# Tuning a nanobody against an Hpt domain protein

The target was an Hpt domain-containing protein from Oceanospirillaceae.

Target sequence: MSTALASLKADFAATIGSVLNLDTMERLLEDTSIDFLPSLIEVFEAESAQRVENIQKNLAEKDYAALSVEAHSLKGTSATFGAEALRSLSEKIEKSAKTGDYDLVDSLVPEVPAKLEAVLDALQQFSAKLNA

Starting nanobody, numbered sequentially along the chain: EVQLVESGGRLVRTGGSLRLSCAASGFSVSSYDMGWFRQAPGKEREVVAAIIANFGITTHASFVKGRFTISRDNAKNTVYLQMNSLKPEDTAVYYCAAIDIYRFGRESGVKYWGQGTQVTVSS

Backbone model:
Amino acid sequence: MSTALASLKADFAATIGSVLNLDTMERLLEDTSIDFLPSLIEVFEAESAQRVENIQKNLAEKDYAALSVEAHSLKGTSATFGAEALRSLSEKIEKSAKTGDYDLVDSLVPEVPAKLEAVLDALQQFSAKLNA
Amino acid sequence: EVQLVESGGRLVRTGGSLRLSCAASGFSVSSYDMGWFRQAPGKEREVVAAIIANFGITTHASFVKGRFTISRDNAKNTVYLQMNSLKPEDTAVYYCAAIDIYRFGRESGVKYWGQGTQVTVSS
């Protein structure tokens, strides 16, 4: 696992590496076989889709306490993959919801779908290159 | 105290079915990824299936190809493995595992192990 990733890091740096921290991905793959990586990505896609749906619902209902909990979870999941832009956005949303800065929450939540799409695309490319 | 107790392993004929149970105590099965691993004699432990913490998303190793199904009953704090169309190659000790989030796939990601339950598939 780690040897295959090490040989590919230079190839990934300008593309996938702009979205996913490759050292973080290497550590993740120490606990996951390359063969199981497609399953891990499928699970992440399903979980994150549900979490985004929950965040959007919480925003519409002005349930900022529940929104903060969902953002906290998305922060943790993003950190798992080294998806720093999504992790940082999630952290800002979590903190803003906790401190009552609801105008900021309203402006940040719409950024989540695009950043998630970038992560999913990068993970699919990562998996395709490792399995090629 | 954290404890995972597997049950249901026994001798069964090729083509038969078994249901394994894993009763958890000391934590909520919905707080971890939960999984089943197996170890045949002389082989490393390998992941069979996992069910993810929130939302209950499942994944299965390719070698069980729709024959095994992991499930979870949060009210009973129990995880199950339904095993159908059993083959002699499925003979192994089966272990329940509580797994650090997104660390399923290898035993190094497991936080808590059960004691194991023997499944033997005869021809």

All structures and outcomes here are computational predictions, and none has been tested by experiment.

## CDR3 and the neighboring CDR2 loop

The first variant made Y102F+R106H in the nanobody's CDR3. Y102 lay against target L40, V43, F44, E47, T77, T80 and F81 and hydrogen-bonded to E47, while R106 bonded to the backbone of target E30 and D31. Predicted binding was far worse than that of the starting design, which remained the parent, the best design so far. No reliable pose emerged. Losing the tyrosine hydroxyl or the arginine's reach could each have contributed.

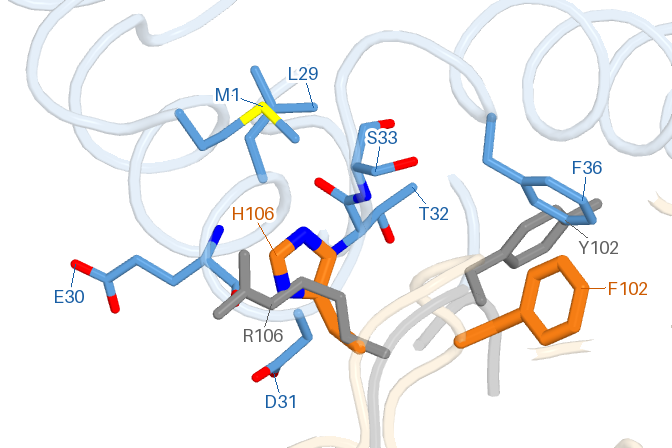
Y102F+R106H laid onto the parent's pose near target E30, D31 and F36, with old side chains gray, new ones orange and target residues blue. In every panel, a dashed line is a polar contact in that particular model; the text counts only contacts that most of the models share.

I57V+Y102T changed the same tyrosine along with I57 in CDR2, which touched target V43, A46 and E47. The nanobody's modelled hold loosened sharply. The complex could not be placed with confidence, perhaps because both smaller side chains covered less of the target's helices.

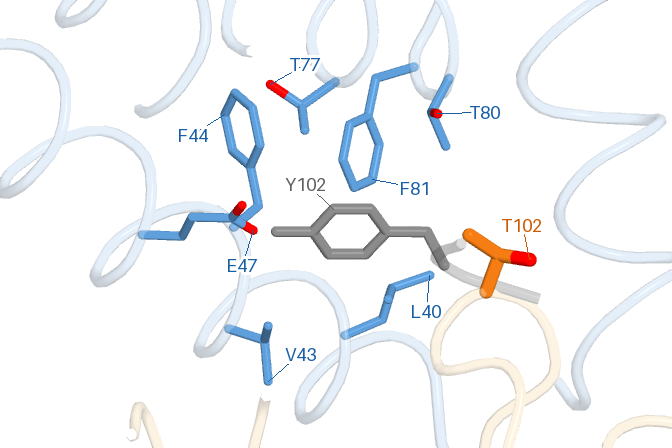
Y102T among target L40, V43, F44, E47, T77, T80 and F81.

R103K+R106Q replaced both R106 and R103, the latter resting on target L28 and forming a salt bridge with D31. This variant's predicted grip was much looser than before, and its pose was uncertain. Lysine keeps a positive charge and glutamine can hydrogen-bond, but neither reproduces arginine's broad, charged tip, which may have mattered on this acidic patch.

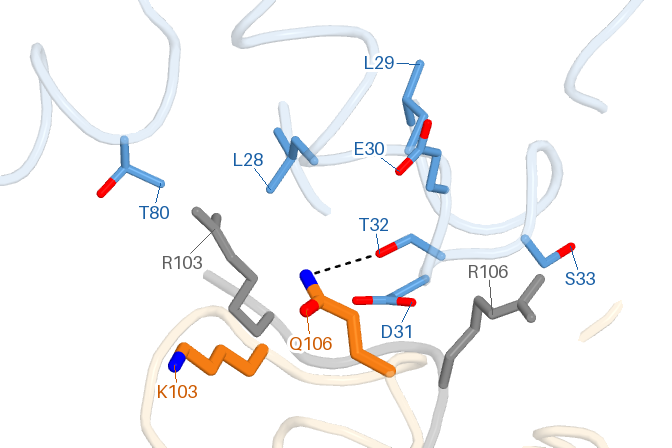
R103K+R106Q beside target residues L28 through S33 and T80.

N54F altered a CDR2 asparagine that only grazed target R51. Computed binding was far worse than the parent's, with no dependable pose. A bulky, nonpolar ring was probably a poor match for these charged surroundings.

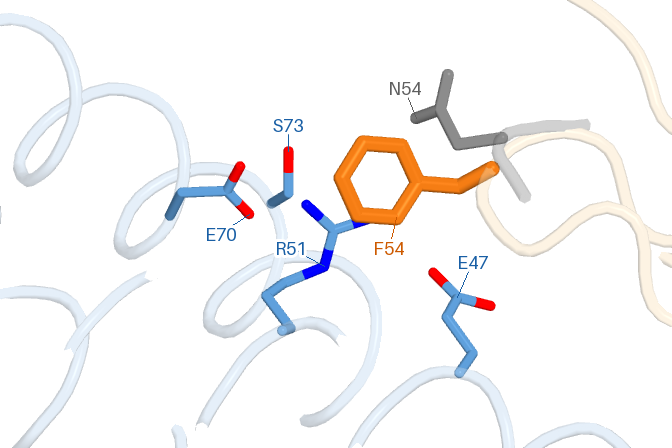
N54F laid onto the parent's pose near target E47, R51, E70 and S73.

N54D+R106K revisited that asparagine and the arginine beside target E30 and D31. The predicted hold tightened, and this variant became the parent. D54 formed a salt bridge with target R51, although it also sat near the like charge of E47. K106 kept the backbone bond to target D31, lost the bond to E30 and lay against D31, T32 and S33. The new charge pair is a plausible source of the gain, but neither mutation was tried alone.

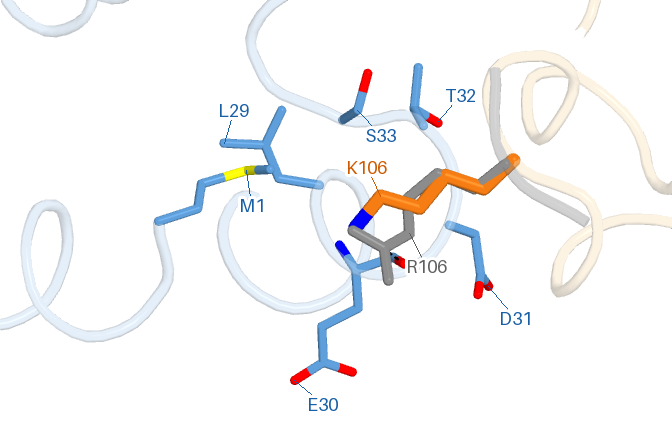
R106K beside target M1 and residues L29 through S33.

## The helical face around target L40 and V43

Y102R+F104W changed two CDR3 aromatics. In the new parent, Y102 covered much the same helical patch and made a backbone hydrogen bond with target T32, while F104 touched L40. The variant's modelled grip was looser than before. R102 merely brushed target T77 and T80, whereas W104 contacted F36, L40 and V43 and made a backbone bond with T32. Nanobody R103 also lost contact with target L28. The tryptophan's wider reach apparently could not make up for these losses.

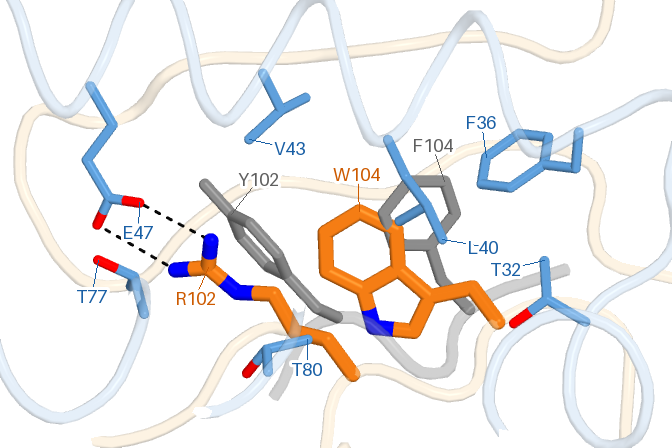
Y102R+F104W with target T32, F36, L40, V43, E47, T77 and T80.

I52V+Y102L paired another replacement of the tyrosine with a trim of I52, a CDR2 residue resting on target V43. Predicted binding fell far below the parent's. V52 still touched V43, and L102 reached target L40, V43, T77 and F81, but not F44, T80 or E47. Elsewhere, nanobody T59 gained a hydrogen bond to target S39, and R103 lost target L28. Leucine offers neither a broad ring nor a hydroxyl, a likely cost, though I52V may share the blame.

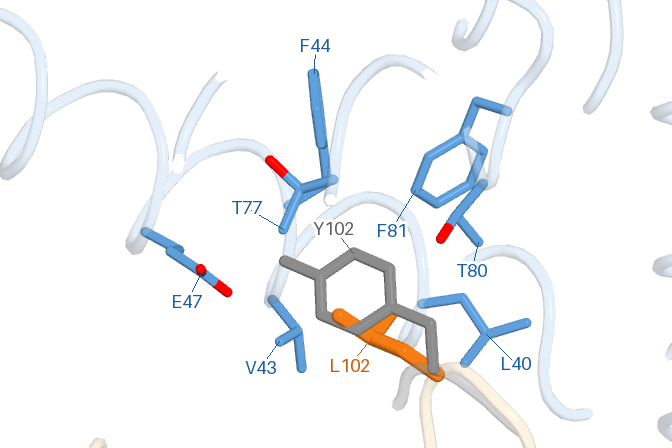
Y102L among target L40, V43, F44, E47, T77, T80 and F81.

I52T put a small polar side chain in place of the isoleucine on target V43. The computed hold tightened, and the mutation was carried forward. T52 contacted and hydrogen-bonded to target E47, and nanobody F55 gained a backbone bond with the same glutamate, while Y102 lost contact with target V43. Threonine is about valine's size, but its hydroxyl can partner a carboxylate, which may explain the improvement.

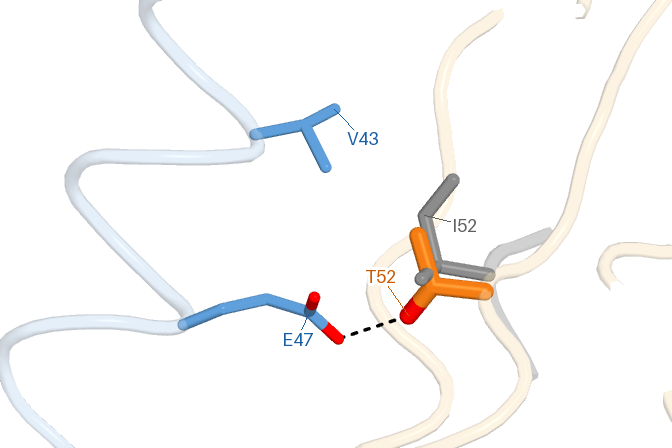
I52T beside target V43 and E47.

T58I+I101L changed two residues with only glancing contacts, T58 with target V43 and I101 with target T80. The variant's predicted grip was tighter than before, making it the new parent. I58 made no consistent contact, but L101 settled against target F36, L40 and V43. Leucine branches farther from the backbone than isoleucine, which may have helped it fit this hydrophobic patch, although an indirect effect of I58 cannot be excluded. Nanobody T52 lost its contacts with target E47, and F55 lost its backbone bond there.

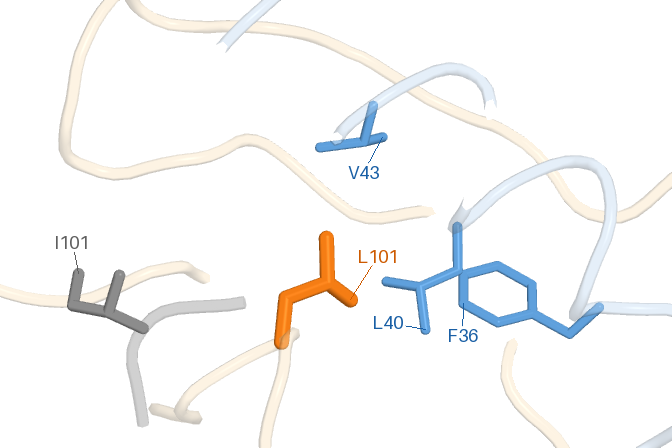
I101L near target F36, L40 and V43, with the old nanobody laid onto the new pose.

## Nanobody positions 55 and 101 and their neighbors

F55R+L101D introduced charges at that leucine and at F55, which lay across target E47, Q50 and R51. Modelled binding was far worse than the parent's, and no trustworthy pose remained. Aspartate would face nonpolar side chains, and arginine might be repelled by target R51, so either could have been responsible.

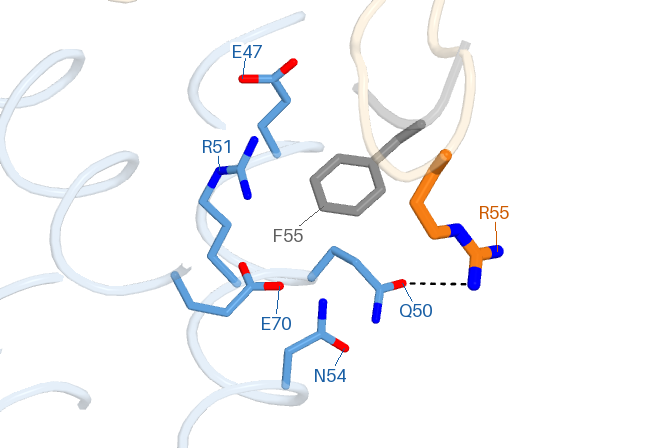
F55R near target E47, Q50, R51, N54 and E70.

F55S+K106Y replaced the same phenylalanine together with K106, which now met target D31 only through a bond between backbones. The predicted hold loosened greatly. S55 touched and hydrogen-bonded to target E47 but no longer reached Q50 or R51, and Y106 only skimmed target D31. Nanobody D54 was no longer close to target E47. The new bond and any eased repulsion seem not to have repaid the missing ring and backbone bond.

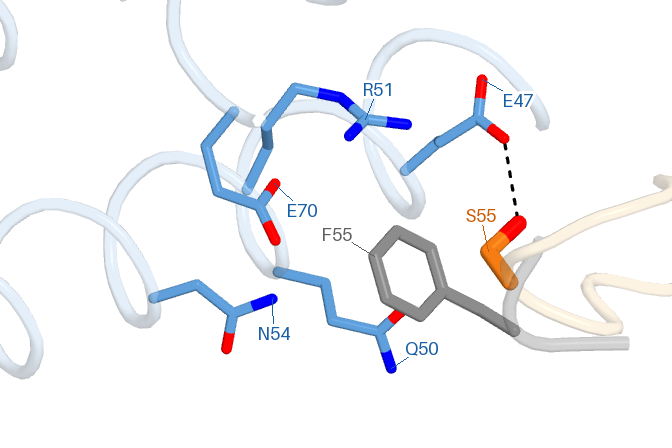
F55S near target E47, Q50, R51, N54 and E70.

L101D+F104P changed the leucine on target F36, L40 and V43, along with F104, which now leaned on F36. The variant's computed grip was much looser than before, with no reliable placement. Both mutations removed hydrophobic partners of target F36, though their effects could not be separated here.

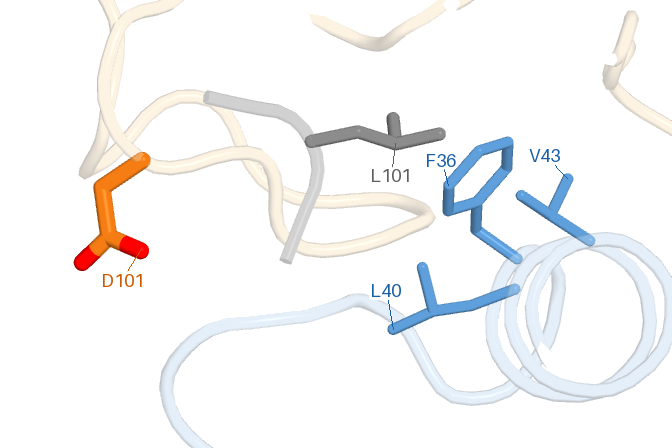
L101D from the double mutant, laid onto the parent's pose near target F36, L40 and V43.

L101D was then tried alone, against the same three target residues. Predicted binding was far worse than the parent's, and the pose was again unresolved. This mutation was therefore enough for a large loss, probably because burying a carboxylate among nonpolar groups strips away its water without supplying a partner.

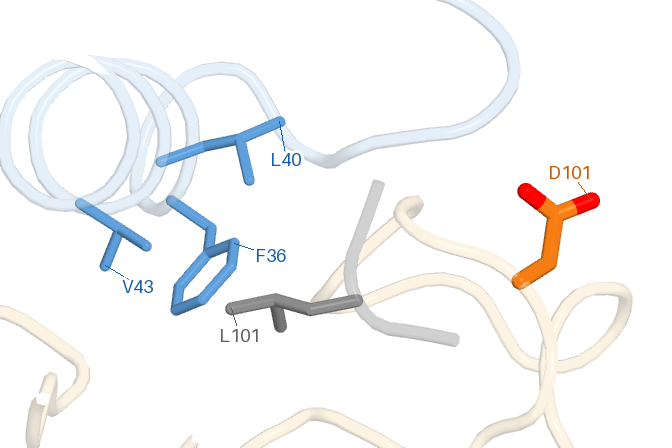
L101D alone, laid onto the parent's pose near target F36, L40 and V43.

F55V exchanged the ring spanning target E47, Q50 and R51 for a small hydrophobic group. The modelled hold slackened sharply. V55 touched only target Q50, while nanobody Y102 stopped packing against target E47 and D54 was no longer near that glutamate. Hydrophobicity alone appeared insufficient. A flat ring can cover the carbon stems of several long polar side chains, which valine and serine are probably too short to do.

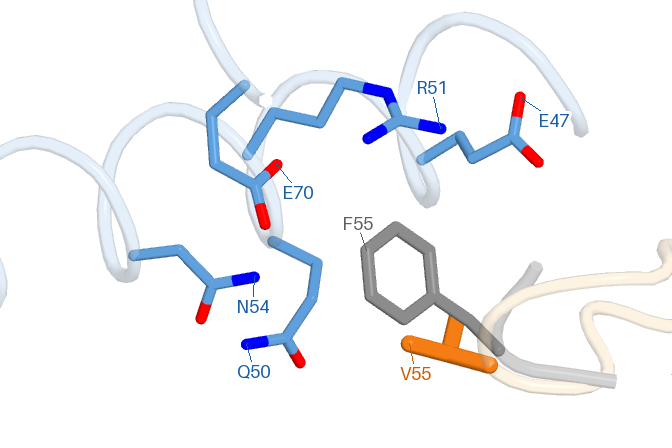
F55V near target E47, Q50, R51, N54 and E70.

L101V shortened the side chain resting on target F36, L40 and V43. The variant's predicted grip was looser than before, though the loss was milder than with aspartate. V101 made only faint contact with target L40 and V43, suggesting that this position needs reach as well as nonpolar character.

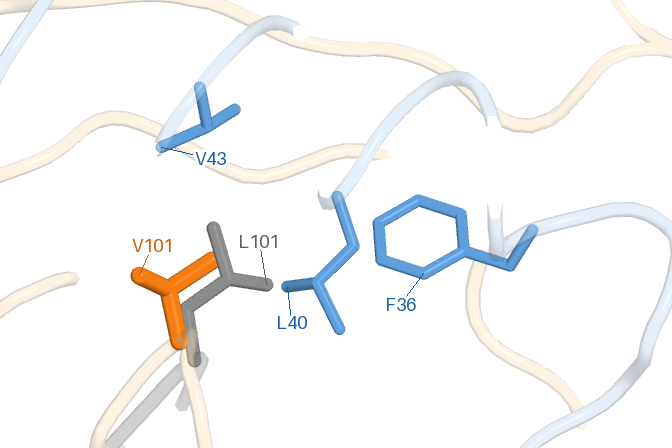
L101V beside target F36, L40 and V43.

F104P by itself replaced the CDR3 ring touching target F36. Computed binding was far worse than the parent's, and no confident arrangement emerged. Proline removes the aromatic surface and restricts the backbone, so it may have cost both a contact and the loop's shape.

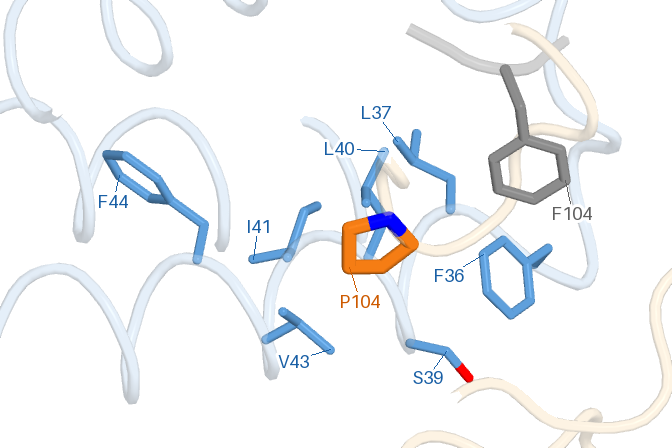
F104P laid onto the parent's pose near target F36, S39, L40, V43 and F44.

I57Y+L101P changed the isoleucine on target V43, A46 and E47 and the leucine on target F36, L40 and V43. The predicted hold loosened greatly. The pose shifted, with Y57 keeping the same partners and P101 making no lasting contact. Nanobody T52 regained its bond to target E47, F104 moved from target F36 to L40, and Y102 stopped packing against target E47. Losing the leucine's contacts is a likely cause, but the tyrosine's bulk may also have contributed.

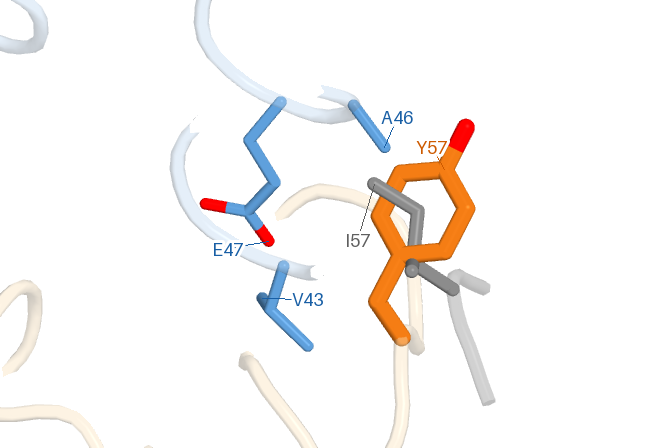
I57Y beside target V43, A46 and E47.

## The interface as a whole

The best design carried I52T+N54D+T58I+I101L+R106K. Its predicted binding was far better than the starting design's, although confidence in the modelled interface was only moderate.

Final sequence: EVQLVESGGRLVRTGGSLRLSCAASGFSVSSYDMGWFRQAPGKEREVVAAITADFGIITHASFVKGRFTISRDNAKNTVYLQMNSLKPEDTAVYYCAAIDLYRFGKESGVKYWGQGTQVTVSS

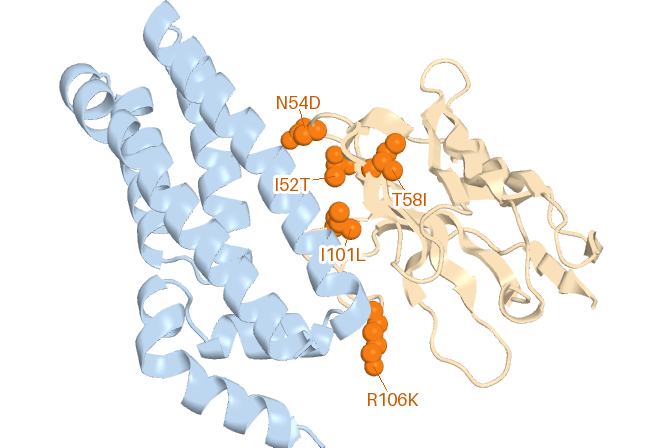
The final complex, with the target pale blue, the nanobody pale orange and side chains that differ from the start as orange spheres.

Against this target, the predictions favor a CDR3 that covers the hydrophobic helical face. That means leucine at 101 against target F36, L40 and V43, and phenylalanine at 104 beside F36. They also favor tyrosine at 102, spanning target L40, F44, T77, T80 and F81 while bonding to E47, though it was only ever replaced alongside another mutation. Nanobody G105 and K106 meet target D31 through backbone bonds.

In CDR2, the predictions favor an aromatic ring at 55 across target E47, Q50 and R51, with aspartate at 54 pairing with R51. Nanobody I57 and T59 add packing around target V43. Threonine was preferred to isoleucine at 52, although the final contacts do not explain why. The changes to avoid are a negative charge or a shorter side chain at 101, a small residue at 55, a bulky nonpolar one at 54, and proline at 104 and probably at 101.